Student: The target is a DUF2087 domain-containing protein from a Gammaproteobacteria bacterium, possibly just one domain of it. Where does the nanobody sit?

Target sequence: MDRTATEGILRRLLKGGRMRRLPRSRKDTEVFLAIAALSFHPRGILAEADINEHLTEWLEPFASIDHVTLRRCLVDHGMLLRDAAGNNYRANQAVISKAIEPDVRSLLPGDILDALERERAERKRATGQAERDVS

Starting nanobody: QVQLQESGGGLVQAGGSLRLSCAASGSISSISIMGWYRQAPGKQRELVAAINSDGDTDYANSVKGRFTISRDNAANTVYLQMNSLKPEDTAVYYCNVLVRVRGRGFEEYWGQGTQVTVSS

Computed backbone of the complex, before any changes:
Amino acid sequence: MDRTATEGILRRLLKGGRMRRLPRSRKDTEVFLAIAALSFHPRGILAEADINEHLTEWLEPFASIDHVTLRRCLVDHGMLLRDAAGNNYRANQAVISKAIEPDVRSLLPGDILDALERERAERKRATGQAERDVS
Amino acid sequence: QVQLQESGGGLVQAGGSLRLSCAASGSISSISIMGWYRQAPGKQRELVAAINSDGDTDYANSVKGRFTISRDNAANTVYLQMNSLKPEDTAVYYCNVLVRVRGRGFEEYWGQGTQVTVSS
């Protein structure tokens, strides 16, 4: 999925403010998980504590989603690979690259939420100015 | 910012050993992965060995059984013990660290490189 289409999906998911749960549709969930997976470094083996701390911090600007739930969904969808010992994780670049273009990494969901809030405030001011001008 | 200081490279005969070290300093919050990459002339940079914060390791197949990576978390230092060296191990070896930075995710830092030359 290219950057423009991905931005459109994120704007729809954040239209009502902070996300409180994962998307309901399968397609939206897969796109969201791919965006989350892009936030990891493409190389190396990460300890579970590093995964947990990263996801907590990544979600904070735009979502109230449980980071353990997100981590499990990333594994279940094959975006993260967990080793046999259960202690280490890798980003699955083969799966991620089929799902989403790498330039999507520059789309930060927190920035999109902030932009939506600014757009709402501008419409509110324009509406208030038009009402004063009529009266 | 993180600064990396590499040492231990040089010239050695085939069958010999070298020990590389790399110390990280600066504004360090958490180092998730430390490791070594190498680049021979005309080739792409490739992973040699990496070690994460829990001590779990990853090795290139070409070095398994000959090289050992280890890490001193208190000193923010990674080591590569290279035994049974072969001429094909000749390369510039680069220290690499992945730092998790609150609010920015993962940041990657590279050393300046140290030459390892293995003569036959």

Tutor: Against the target's loop around His41 to Ala47, the helix bearing Asp50, Glu53, His54 and Glu57, and nearby Asn88 and Arg90. Numbering is sequential along each chain, without an antibody scheme. All structures and binding effects here come from prediction, not experiment. Each design is compared with the template, the best so far.

Student: What is the expected effect of Asp54→Gly and Asp56→Asn in CDR2?

Tutor: They are expected to enhance binding, and this becomes the template. Binder position 54 now only grazes target Ala47, and 56 still touches target Asn88 but loses its hydrogen bond. Binder Asn52 gains one to the target's Ile45 backbone. Shedding negative charge near an acidic helix may help, though neither replacement is isolated.

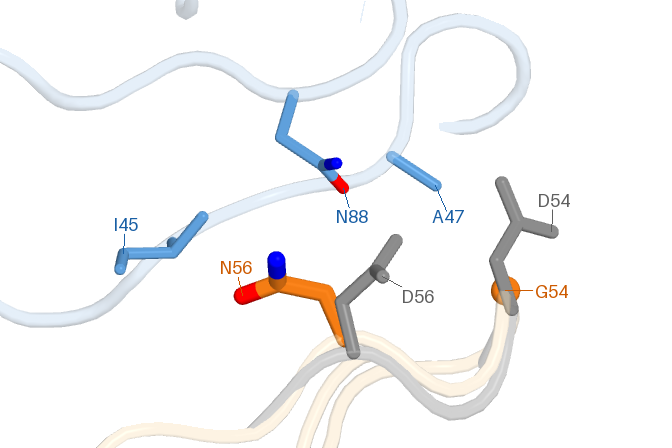
Asp54→Gly and Asp56→Asn near target Ile45, Ala47 and Asn88, with old side chains gray, new ones orange and target residues blue. These views use one predicted model apiece and draw its polar contacts as dashes; some don't hold up in repeat predictions, and the text doesn't count them.

Student: Could Ile33→Ser in CDR1 cost the binder some grip?

Tutor: No, the predicted grip tightens, and Ser33 joins the template. Isoleucine lay against target Gly44, Ile45 and Leu46; serine hydrogen-bonds to the Ile45 backbone. Binder Ser32 and Asn52 each lose a hydrogen bond, but Ala50 and Asn52 now meet target Ile45, and framework Tyr37 meets target Arg43. The smaller side chain plausibly lets the loop settle closer.

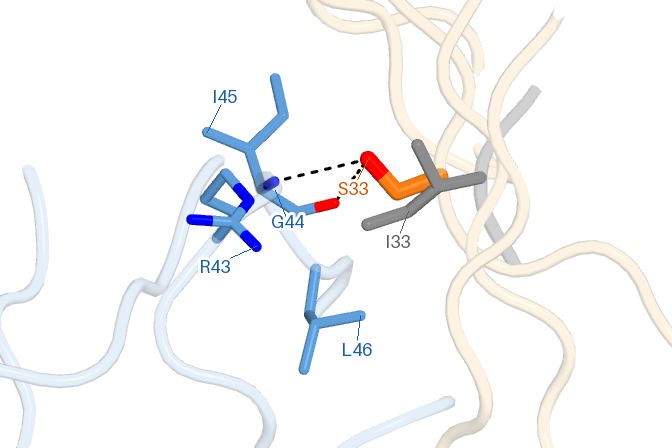
Ile33→Ser beside target Arg43, Gly44, Ile45 and Leu46.

Student: How would binding shift with Asn52→Ile in CDR2?

Tutor: It would likely weaken greatly, with no reliable pose predicted. Asparagine nestles against target Ile45, Leu46 and Ala47 while hydrogen-bonding to Asn88 and the Asn87 backbone. Isoleucine's branched, nonpolar side chain cannot supply those bonds, which may explain the loss.

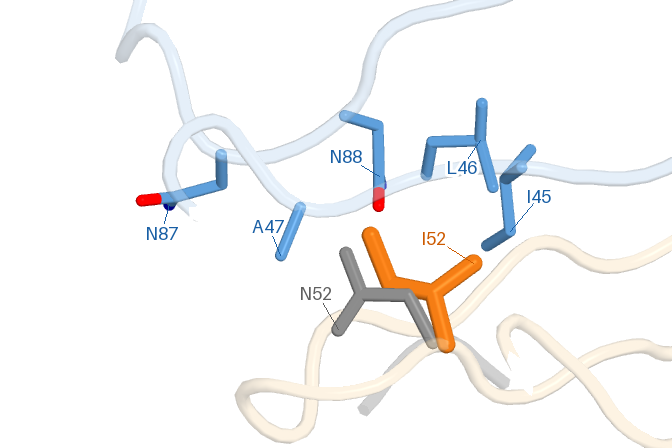
Asn52→Ile laid onto the template's pose, with target Ile45, Leu46, Ala47, Asn87 and Asn88.

Student: What should I expect from Gly103→Arg in CDR3?

Tutor: Essentially no change in predicted binding, so the template stays. Glycine only brushes target Glu57, whereas arginine lies along Glu57 and Pro61 and forms a salt bridge with Glu60. Binder Phe106 also gains a backbone hydrogen bond with target Ser39. These added contacts bring no clear benefit.

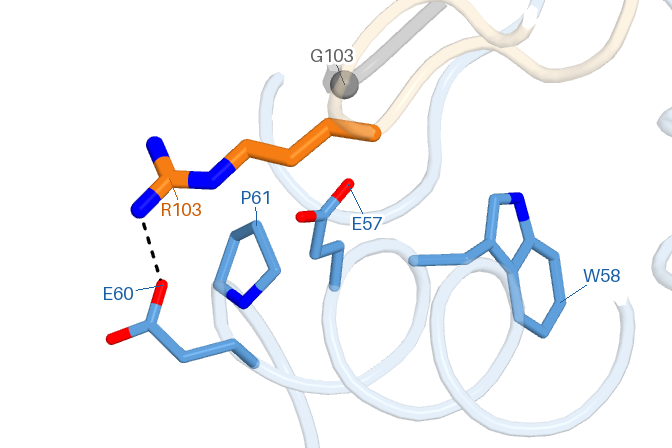
Gly103→Arg near target Glu57, Trp58, Glu60 and Pro61.

Student: Could Ser33→Asp, Gly105→Tyr and Glu108→Ser loosen the grip?

Tutor: Yes, the modelled grip loosens sharply, and the binder docks differently. Its position 33 trades the target's Ile45 backbone for a salt bridge with Arg90. Its position 105 moves from near target Ser39 and His54 to Arg82 and Ala84, and 108 leaves target His41 and Arg43. With everything displaced, no single replacement can be blamed.

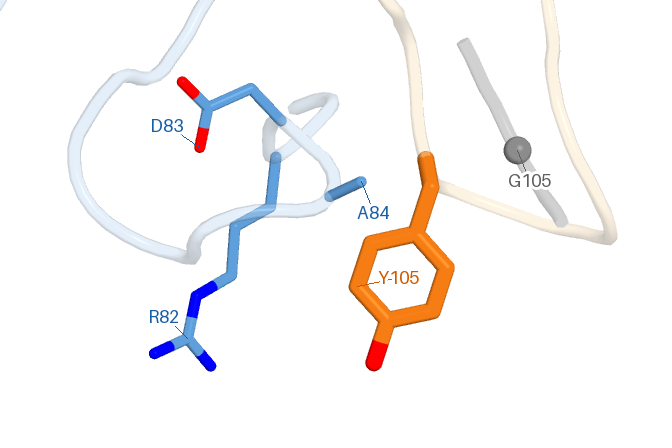
Gly105→Tyr near target Arg82, Asp83 and Ala84, with the old binder laid onto the new pose.

Student: How would binding respond to Ala50→Ser, Asn52→Lys and Glu108→Leu?

Tutor: It would probably fall steeply, and no trustworthy pose emerges. In the template, binder Ala50 touches target Ile45, Glu108 pairs with target Arg43, and Asn52 links two target loops. A long, charged lysine at 52 is a reasonable suspect, given the isoleucine result, but the other replacements may contribute.

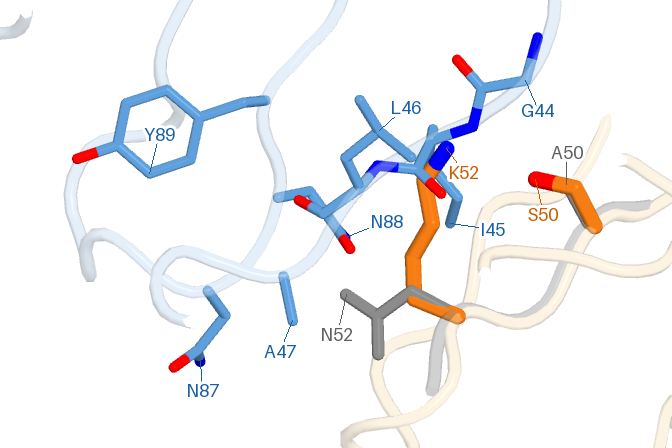
Asn52→Lys and Ala50→Ser laid onto the template's pose, near target Gly44 to Ala47 and Asn87 to Tyr89.

Student: What is the expected effect of Asn56→Asp, Leu98→Phe and Glu108→Ser?

Tutor: They are expected to diminish binding greatly. Binder position 56 still touches target Asn87, but in CDR3, position 98 shifts from target His41 to Pro42, Arg43 and Gly44, while 108 loses His41 and its Arg43 salt bridge. Binder Thr57 also loses a backbone hydrogen bond to target Asn88. The bulkier ring may disturb how the loop sits.

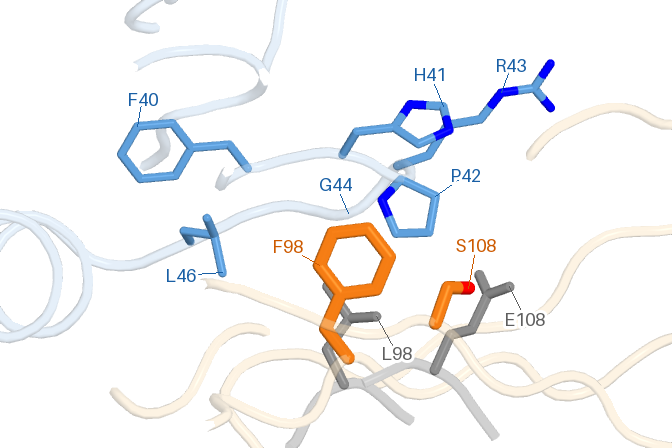
Leu98→Phe and Glu108→Ser beside target Phe40 to Gly44 and Leu46.

Student: Could Ser30→Arg in CDR1 cost any grip?

Tutor: No, the predicted grip stays about as before, and the template is unchanged. Serine has no consistent target contact, while arginine reaches target Glu57 for a salt bridge. Exposed ion pairs often gain little because water competes for both charges, which may apply here.

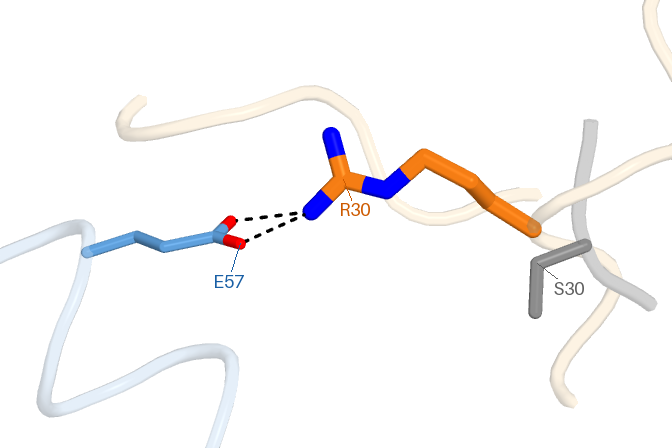
Ser30→Arg with target Glu57.

Student: How would binding shift if the binder took on Ala50→Met?

Tutor: It would probably hardly shift, so alanine stays. This CDR2 position already touches target Ile45, and methionine adds Gly44. There seems to be room for a flexible nonpolar side chain, but little reward.

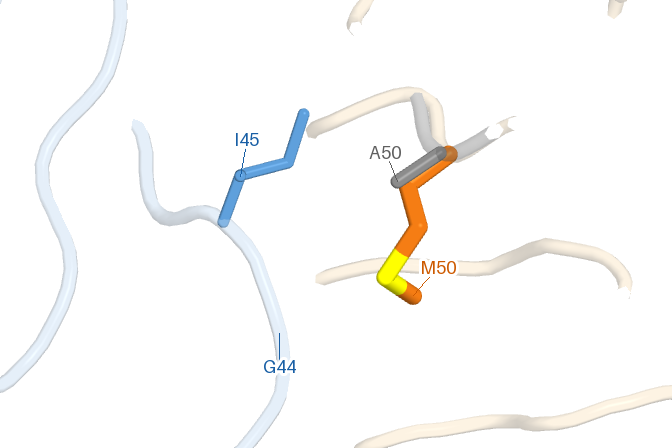
Ala50→Met beside target Gly44 and Ile45.

Student: What should I expect from Ser53→Val, Thr57→Asp and Asp58→Ala in CDR2?

Tutor: Much weaker predicted binding. Binder position 53 loses its hydrogen bond to target Asp50, and 58 loses its salt bridge with target Arg90, while 57 keeps its backbone bond to target Asn88. Binder Ser33 also lets go of the target's Ile45 backbone. Losing several polar anchors together probably outweighs the contacts gained elsewhere.

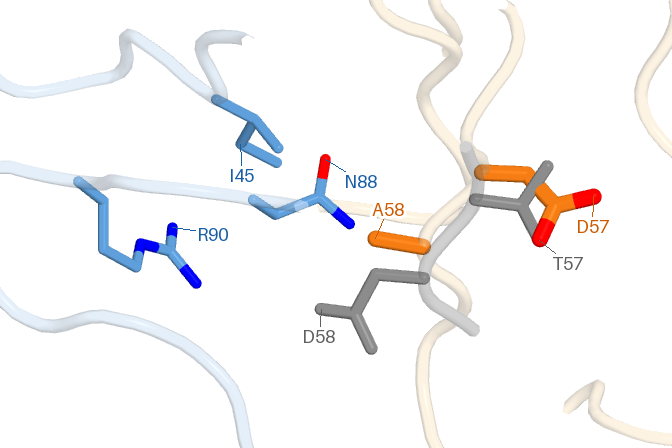
Thr57→Asp and Asp58→Ala near target Ile45, Asn88 and Arg90.

Student: Could Arg100→Leu, Gly103→Arg and Glu108→Ser in CDR3 weaken the hold?

Tutor: No, the predicted hold tightens, and all three enter the template. Binder position 100 gives up salt bridges with target Glu53 and Glu57 to rest against Glu53 and His54. Arg103 again pairs with target Glu60, and Ser108 keeps target His41 while hydrogen-bonding to Arg43 in place of the salt bridge.

Elsewhere, binder Phe106 gains backbone hydrogen bonds to target Ser39 and Arg105, and binder Glu107 pairs with that arginine. CDR3 may be seating better as a whole. Arg103 alone makes little difference and Ser108 also appears in poorer designs, so the credit belongs to the combination.

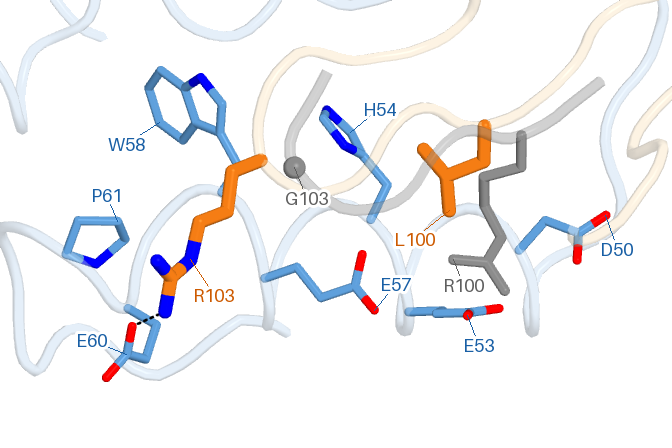
Arg100→Leu and Gly103→Arg along target Asp50, Glu53, His54, Glu57, Trp58, Glu60 and Pro61.

Student: How would binding shift with Ser53→Ile, Leu100→Trp and Arg104→Ser?

Tutor: It would probably stay about level, leaving the template in place. Ile53 touches target Asp50 without serine's hydrogen bond. Trp100 spreads across target Ser39, His54, Glu57 and Trp58, hydrogen-bonding to Glu57, and position 104 turns a glancing contact with target Arg105 into a backbone bond. However, binder Arg102 and Arg103 leave target Glu57, and the Glu60 salt bridge breaks. Gains and losses may cancel.

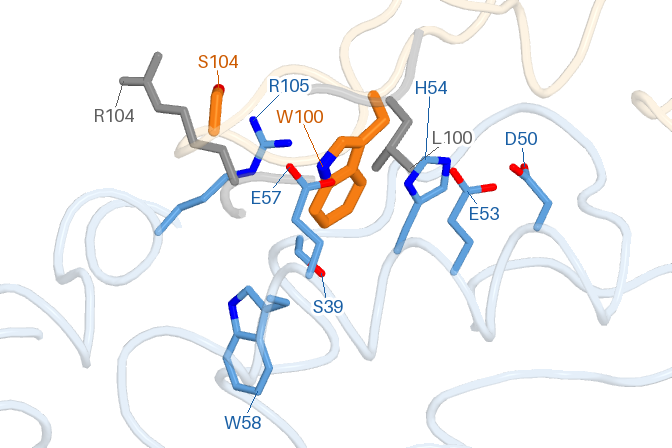
Leu100→Trp and Arg104→Ser near target Ser39, His54, Glu57, Trp58 and Arg105.

Student: What is the expected effect of Asp58→Asn, Leu100→Arg and Ser108→Glu?

Tutor: They are expected to diminish binding. Arg100 recovers its salt bridges with target Glu53 and Glu57, and Glu108 its bridge with target Arg43. But neutral Asn58 loses target Arg90, binder Phe106 loses its backbone bonds, and binder Glu107 leaves target Arg105. This fits the idea that CDR3 seating matters, although the replacement at 58 could also be responsible.

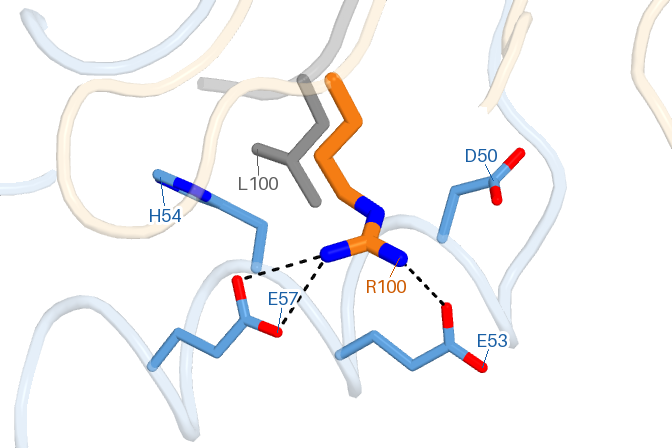
Leu100→Arg near target Asp50, Glu53, His54 and Glu57.

Student: Could Ile51→Phe, Arg103→Asn and Phe106→Leu cost some grip?

Tutor: Yes, the modelled grip loosens greatly. Binder position 51 only skims target Ile45 either way. Asn103 makes a backbone bond to target Glu57 but loses Glu60 and Pro61. Leu106 still meets target Phe40, Leu46 and His54, and gains a backbone bond to His54, yet loses Asp50, Ser39 and Arg105. Leucine may fill this hydrophobic patch less well than a ring, though it is not changed alone.

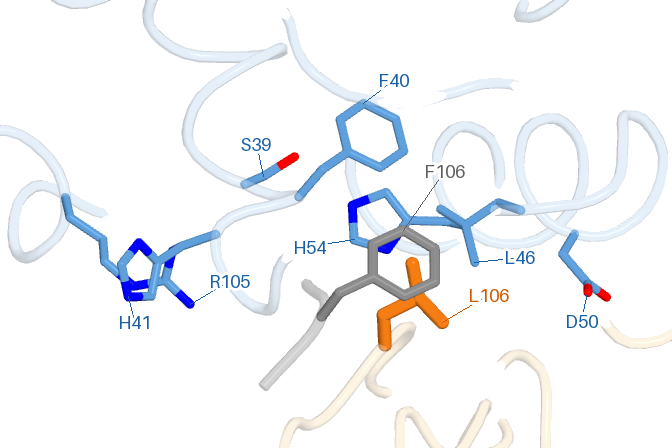
Phe106→Leu among target Ser39, Phe40, His41, Leu46, Asp50, His54 and Arg105.

Student: How would binding shift with Asn52→Phe?

Tutor: It would likely weaken drastically, with no dependable pose. The ring cannot reproduce asparagine's hydrogen bonds to target Asn87 and Asn88, and may crowd Ile45 to Ala47. Together with isoleucine and lysine, it suggests that this spot needs a compact polar side chain.

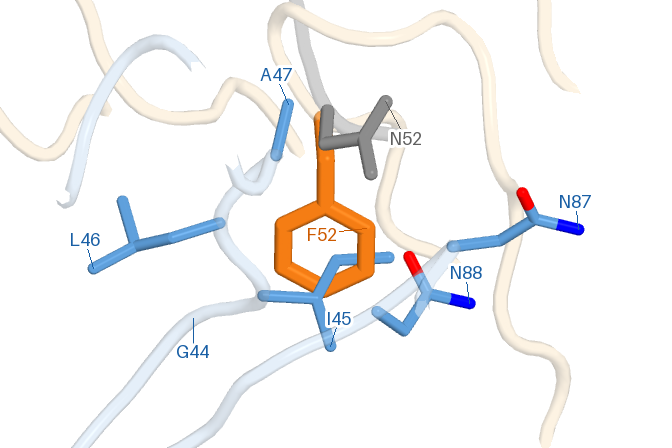
Asn52→Phe laid onto the template's pose, near target Gly44 to Ala47, Asn87 and Asn88.

Student: What should I expect from Arg102→Tyr and Gly105→Asp in CDR3?

Tutor: Weaker predicted binding. Tyr102 keeps arginine's contact with target Glu57 and adds a hydrogen bond to Glu60, while Asp105 presses against target Ser39, which glycine only brushes. However, binder Phe106 and Glu107 both lose target Arg105. Glycine's flexibility may help the loop lie correctly, but the two effects cannot be separated.

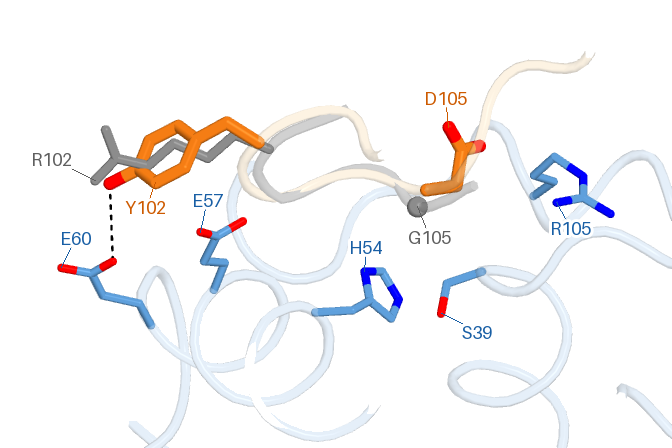
Arg102→Tyr and Gly105→Asp near target Ser39, His54, Glu57, Glu60 and Arg105.

Student: Which design is best overall?

Tutor: The template carrying Ile33→Ser, Asp54→Gly, Asp56→Asn, Arg100→Leu, Gly103→Arg and Glu108→Ser. It is predicted to bind far better than the starting nanobody, with a confidently modelled interface.

Final sequence: QVQLQESGGGLVQAGGSLRLSCAASGSISSISSMGWYRQAPGKQRELVAAINSGGNTDYANSVKGRFTISRDNAANTVYLQMNSLKPEDTAVYYCNVLVLVRRRGFESYWGQGTQVTVSS

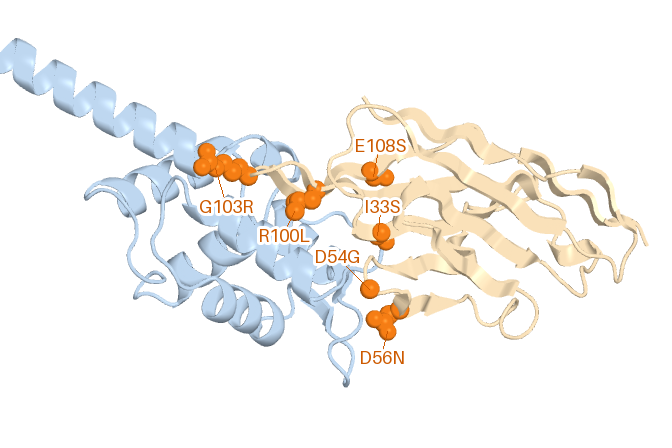
The final complex, with the target pale blue, the binder pale orange and side chains that differ from the start as orange spheres.

Student: So what does this target want from a binder?

Tutor: The predictions favor compact polar side chains along the target's Ile45 loop: binder Ser33 bonding to its backbone, and above all Asn52 linking it to target Asn87 and Asn88. Binder Asp58 supplies a negative partner for target Arg90, and Gly54 with Asn56 is preferred to a pair of aspartates.

In CDR3, they favor aromatic Phe106 against target Phe40, Leu46 and His54, with its backbone held by Ser39 and Arg105, and acidic Glu107 beside that arginine. Nonpolar Leu100 on the target helix, Arg103 at target Glu60 and small, polar Ser108 at target Arg43 are favored as a set.

Avoid bulky or nonpolar replacements at binder position 52. Be wary of removing the charge at 58, enlarging Leu98 or Gly105, or shrinking Phe106, though that evidence comes only from combined replacements. Extra salt bridges to the acidic helix do not by themselves improve predicted binding.